Mutating a minibinder against a TfoX N-terminal domain protein

The target is a TfoX N-terminal domain-containing protein from Actinomycetes, and the sequence used here may be just one domain of it. Its binding site spans strands and loops, mixing hydrophobic side chains with charged ones.

Target sequence: MRRVSTSRSTVDHLLEQLEPLPVRVRAMFGEYGLYCDERFVGVVCDDVLHLKPTAATEGLAEGSPYPGAKPHRIVGADAVEDPALLQRLVAGTAEALPARRR

The starting design, a helical minibinder of 64 residues: QEEEEEREVRKLMREVRKMVRELRREGYSRELILKYGEMYIYPESDDNPEVTRRAAKELLKLLQ

This is the structural model for those sequences.
Amino acid sequence: MRRVSTSRSTVDHLLEQLEPLPVRVRAMFGEYGLYCDERFVGVVCDDVLHLKPTAATEGLAEGSPYPGAKPHRIVGADAVEDPALLQRLVAGTAEALPARRR
Amino acid sequence: QEEEEEREVRKLMREVRKMVRELRREGYSRELILKYGEMYIYPESDDNPEVTRRAAKELLKLLQ
Repeated sequence: MRRVSTSRSTVDHLLEQLEPLPVRVRAMFGEYGLYCDERFVGVVCDDVLHLKPTAATEGLAEGSPYPGAKPHRIVGADAVEDPALLQRLVAGTAEALPARRR
Repeated sequence: QEEEEEREVRKLMREVRKMVRELRREGYSRELILKYGEMYIYPESDDNPEVTRRAAKELLKLLQ
């Protein structure tokens, strides 16, 4: 049975589409965490970006990025290939999250 | 600060223990449960390495 993981090329494409937003990724056990403005906005699992549920991601289908995870909002290929939409989703999610303490 | 870290670890591990119980019931292997538990812990505690370290240690102990 094939293991679930995310390729670096998927991450590189996402980062390119998200320029010039202040985003970065963190490798996480074969998947990636996505951060915007140093806030954890979501995960890339099985090559699919999942964003935290906020007002900015209303309308996106919900799903768990991995078994046992809290529900997230699934970013489909149409949104990934539309940089303006993708950037609104990611930046809007970061803006809706509480500022990090410390 | 130590009291705040203890509170954060307790809050995080409450959710992680629930996750572990559900995944065990559904038949997931220890290896996969460890992966998914760490994927939950690390982003939620990335602003405090001590919380990350303690929660990950508790997860490993839970899965012994």

All structures and outcomes here are computational predictions, with no experimental measurements behind them. Each variant is built on the best design so far, called the baseline, and compared with it. Mutations are always in the binder.

1. Would the binder bind better or worse after G to S at position 37 and Y to I at position 42? Prediction: Better. Both sit in helix 2, where position 37 has no steady target contact before or after. Binder Y42 lies against target R26 and F29, with a backbone hydrogen bond to R26, whereas I42 lies against target R26 and M28. Binder D46 also gains a salt bridge to target R26. A compact hydrophobic residue may suit this patch, but neither mutation is tested alone. Both enter the baseline.

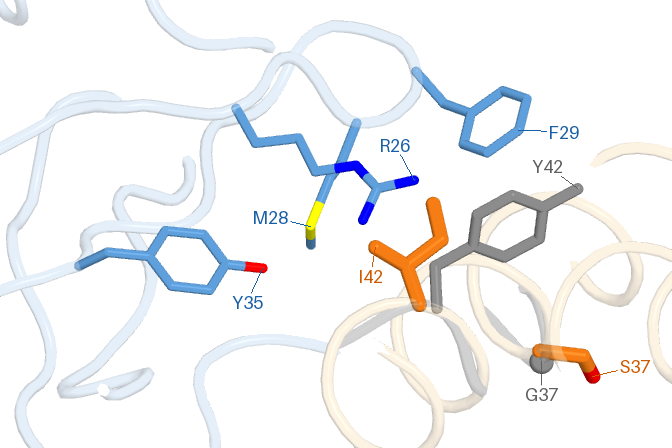
Y to I at position 42 and G to S at position 37, with old side chains in gray, new ones in orange, and target R26, M28, F29 and Y35 in blue. Dashes in these pictures mark polar contacts in a single prediction; a bond that most other predictions lack is treated as absent in the text.

2. Would the variant with P to V at position 43 bind better or worse than the baseline? Prediction: Better. Either residue rests on target F40, but binder I42 now reaches F40 too, binder M39 trades target M28 for F29, and binder E8 pairs with target R101. Some contacts with target R26 are lost. Proline lacks a backbone hydrogen bond donor, so replacing it may let helix 2 settle more comfortably. V43 is carried forward.

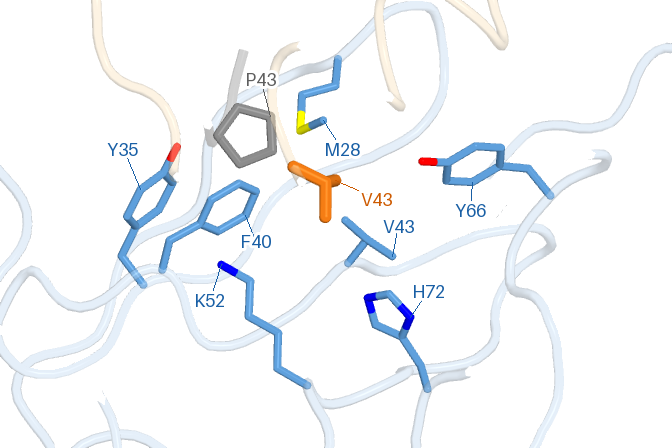
P to V at position 43, with target residues including M28, F40 and Y66.

3. After K to R at position 61, does the binder attach better than before? Prediction: No, about as before. This helix 3 position keeps its positive charge, and neither side chain steadily touches the target. The baseline keeps K61.

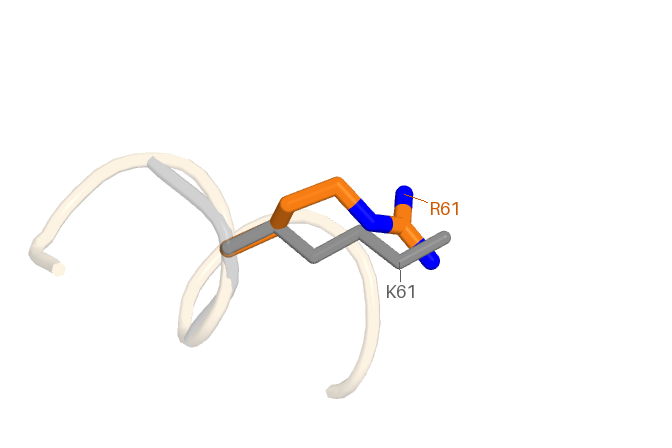
K to R at position 61, with no target residue near enough to draw.

4. Does Y to M at position 36 leave binding unchanged? Prediction: No, binding goes down. Binder Y36, in helix 2, rests against target Y66 and P67 and hydrogen bonds to the backbone of target R2. Methionine keeps the packing but loses the bond, suggesting that tyrosine's hydroxyl, and perhaps its ring shape, matters. Y36 stays.

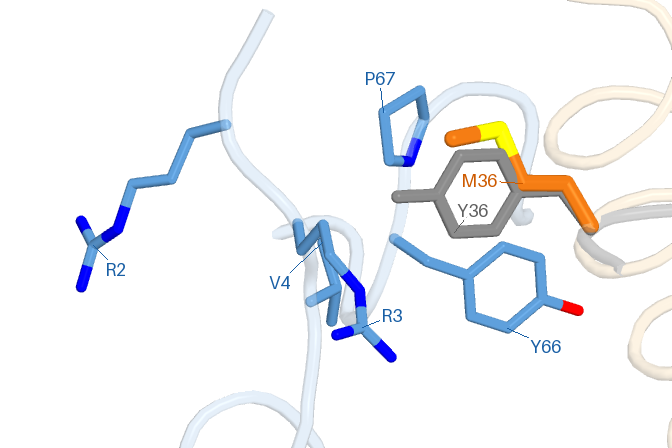
Y to M at position 36, with target R2, R3, V4, Y66 and P67.

5. Is binding increased, decreased or unchanged by D to N at position 47? Prediction: Decreased. Binder D47, in the loop after helix 2, forms salt bridges with target R26 and R100. Neutral asparagine keeps the hydrogen bond to target Y35 and the contact with target F40, but loses both bridges and a backbone hydrogen bond to R100. Negative charge seems useful near these arginines, and the mutation is dropped.

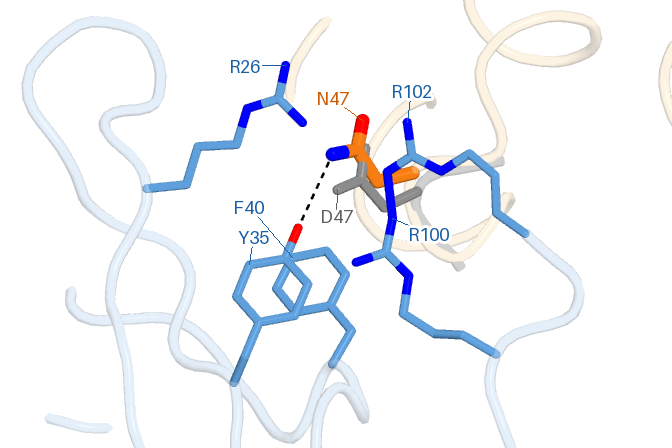
D to N at position 47, with target R26, Y35, F40, R100 and R102.

6. Would binding be better or worse after I to R at position 42 and N to D at position 48? Prediction: Worse, apparently. Binder I42 nestles among target M28, F29 and F40. Arginine loses F40 and brings a positive charge close to target R26. In the binder's loop, position 48 gives up a faint contact with target R101. Repulsion is a plausible cause, though the paired mutations leave this uncertain. Neither is kept.

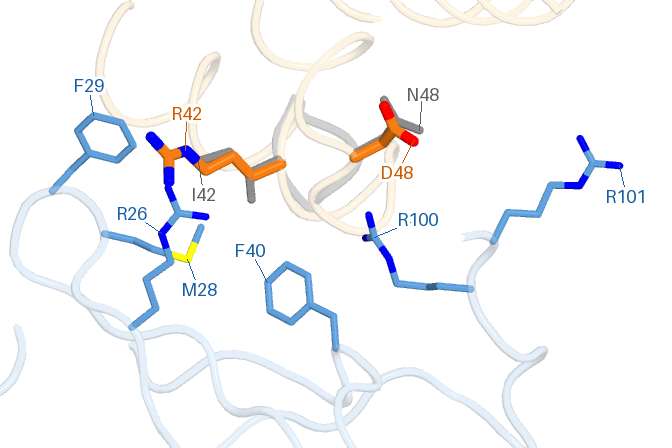
I to R at position 42 and N to D at position 48, with target R26, M28, F29, F40, R100 and R101.

7. Would a variant with M to V at position 19 and I to R at position 42 bind better or worse than the baseline? Prediction: Far worse. In helix 1, binder M19 lies against target G68, which the shorter valine only grazes. Binder R42 again sits near target R26, now losing both F29 and F40, and the bridge from binder E8 to target R101 disappears. Poorer packing may compound the repulsion. The baseline stands.

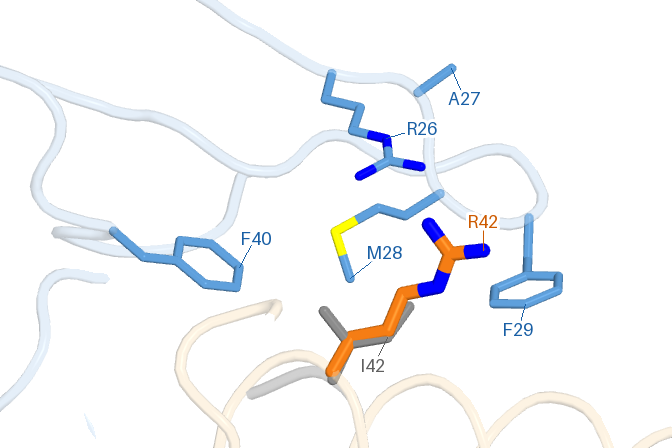
I to R at position 42, with target R26, A27, M28, F29 and F40.

8. After M to K at position 39 and I to V at position 42, does the binder attach better? Prediction: No, it attaches far less well. In the baseline, these helix 2 residues together cover target M28, F29, E31, F40 and Y66. The variant cannot be placed reliably on the target, so its contacts are unknown. Adding charge and trimming a side chain could both be costly on this largely hydrophobic surface. Both mutations are discarded.

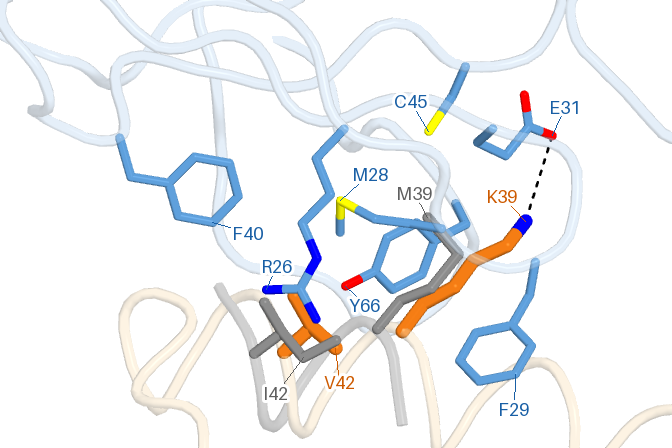
M to K at position 39 and I to V at position 42, with target residues including M28, F29, E31, F40 and Y66.

9. Does D to E at position 47 leave binding unchanged? Prediction: Yes, essentially unchanged. Binder E47 exchanges all of aspartate's contacts for a backbone-to-backbone hydrogen bond with target R101, while binder D46 switches its salt bridge from target K52 to R26. An acidic loop may be able to rearrange and compensate, provided it keeps its charge. The baseline retains D47.

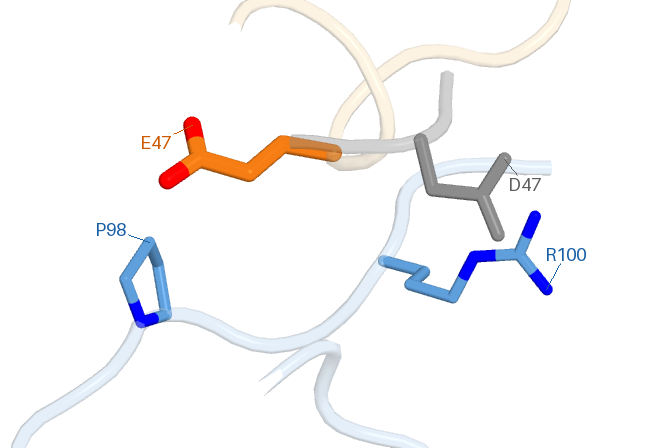
D to E at position 47, with the old binder laid onto the new pose beside target P98 and R100.

10. Is binding increased, decreased or unchanged by Y to R at position 36 and E to R at position 38? Prediction: Greatly decreased. Binder R38, in helix 2, touches target F29 as glutamate does, but binder R36 loses target R2 and Y66 and only brushes P67. Binder M19, L23 and Y28 also lose their hold on target P67 and G68. Removing the ring and adding positive charge near an arginine-rich target may both contribute. Neither mutation is adopted.

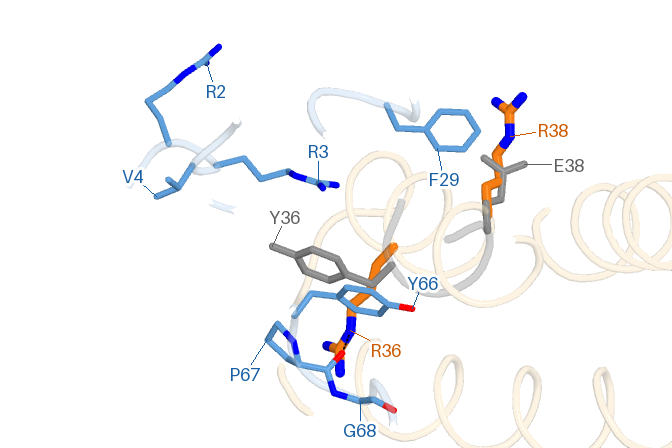
Y to R at position 36 and E to R at position 38, with target residues including R2, F29, Y66, P67 and G68.

11. Would the binder bind better or worse after I to R at position 42 and E to K at position 58? Prediction: Worse, apparently. Position 58, in helix 3, has no steady target contact either way. Binder R42 once more loses target F40 and approaches target R26, making it the likelier cause, although the charge reversal at 58 could contribute. The baseline is unchanged.

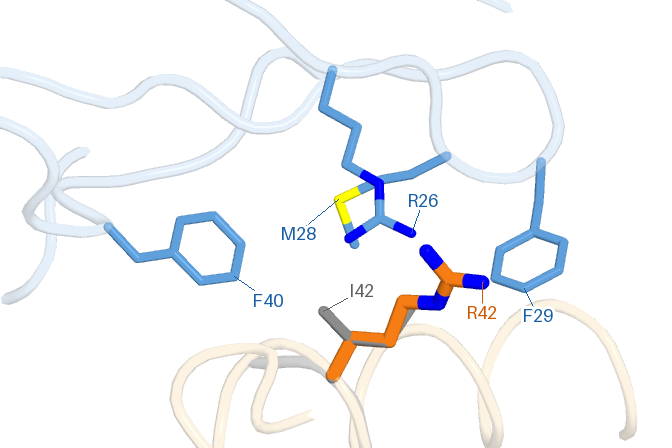
I to R at position 42, with target R26, M28, F29 and F40.

12. Would a variant with Y to Q at position 28 and L to Y at position 32 bind better or worse than the baseline? Prediction: Worse. Binder Y28, in the loop before helix 2, leans on target P67, and glutamine loses that contact. Binder Y32 reaches P67 instead, where leucine only skims target R3. Yet binder L23 loses P67, and binder Y40 loses its backbone hydrogen bond to target Y66. The relocated ring seems an incomplete substitute, and both mutations are set aside.

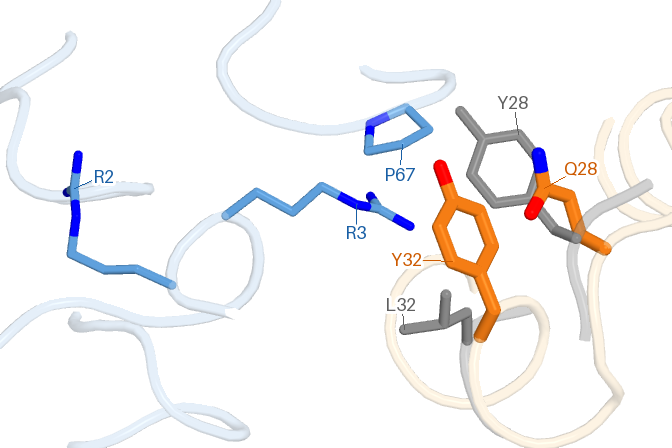
Y to Q at position 28 and L to Y at position 32, with target R2, R3 and P67.

13. After Y to W at position 28, does the binder attach better than before? Prediction: No, about as before. Tryptophan rests on target P67 just as tyrosine does. Aromatic rings often pack well against proline, and either appears to serve here. Y28 remains.

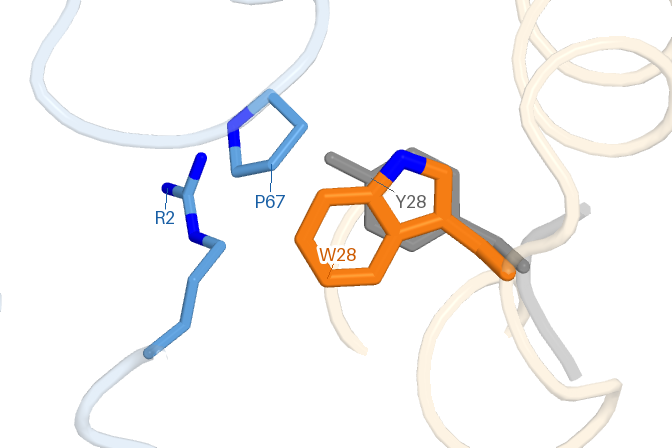
Y to W at position 28, with target R2 and P67.

14. Does N to A at position 48 leave binding unchanged? Prediction: Yes, about the same. Alanine sits against target R101, which asparagine only grazes, so the amide seems dispensable and the added contact of little value. The baseline keeps N48.

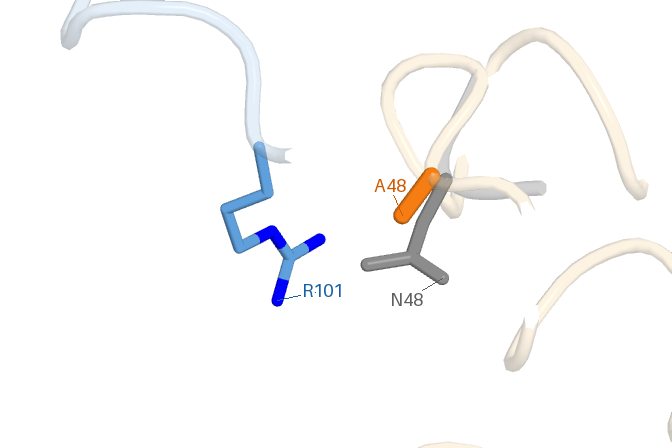
N to A at position 48, with target R101.

15. Is binding increased, decreased or unchanged by K to Q at position 35? Prediction: Decreased. Binder K35, in helix 2, forms a salt bridge with target E31 and hydrogen bonds to the backbones of target V4 and F29. Glutamine preserves only the packing against F29, and binder I42 loses its own contact with that residue. Lysine's reach and charged tip probably hold this network together. K35 stays.

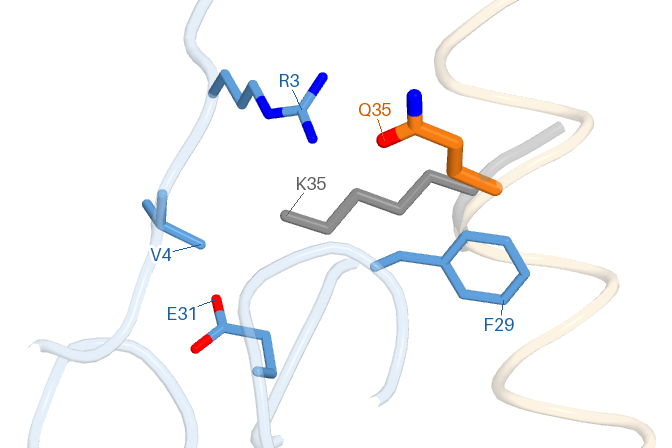
K to Q at position 35, with target R3, V4, F29 and E31.

16. Would binding be better or worse after L to D at position 32 and Y to Q at position 36? Prediction: Far worse. No dependable bound arrangement emerges, so new contacts cannot explain the result. Losing binder Y36's interactions with target R2, Y66 and P67 is a plausible cause, though a charge in place of binder L32 may also disturb helix 2. Neither mutation is kept.

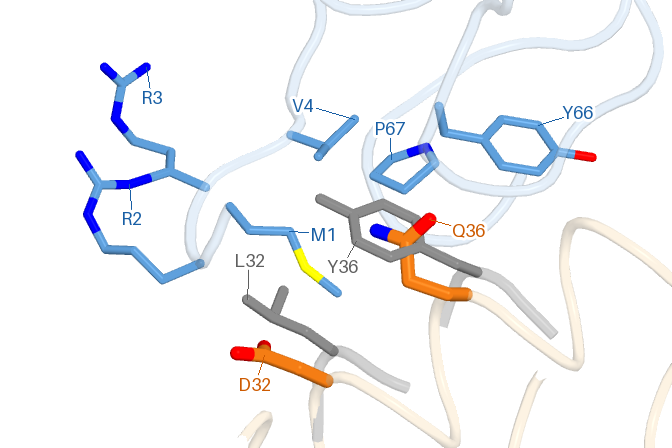
L to D at position 32 and Y to Q at position 36, with target residues including R2, R3, Y66 and P67.

The best design overall is variant 2, which carries S37, I42 and V43. It is predicted to bind far better than the starting design, with a confidently modelled interface.

Final sequence: QEEEEEREVRKLMREVRKMVRELRREGYSRELILKYSEMYIIVESDDNPEVTRRAAKELLKLLQ

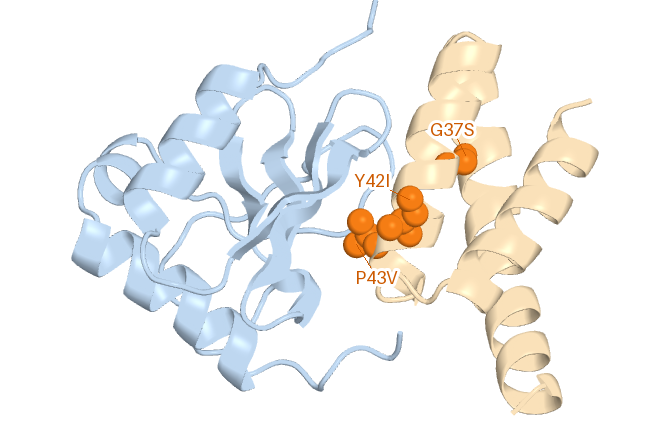
The final complex, with the target in pale blue, the binder in pale orange and side chains that differ from the start as orange spheres.

What does this target want from a binder? The predictions favor a hydrophobic face on helix 2, with binder M39, I42 and V43 covering target M28, F29, F40 and Y66. Beside it, they favor lysine at binder position 35 to pair with target E31, tyrosine at 36 for both packing and a hydrogen bond, and an aromatic ring at 28 against target P67. Binder position 47 does best with an acid, either aspartate or glutamate, near the target's arginines.

The predictions argue against neutralizing binder positions 35 or 47, replacing Y36, or leaving proline at 43. On the less direct evidence of paired mutations, they also disfavor lysine at binder position 39 and arginine at 42, where its positive charge meets that of target R26.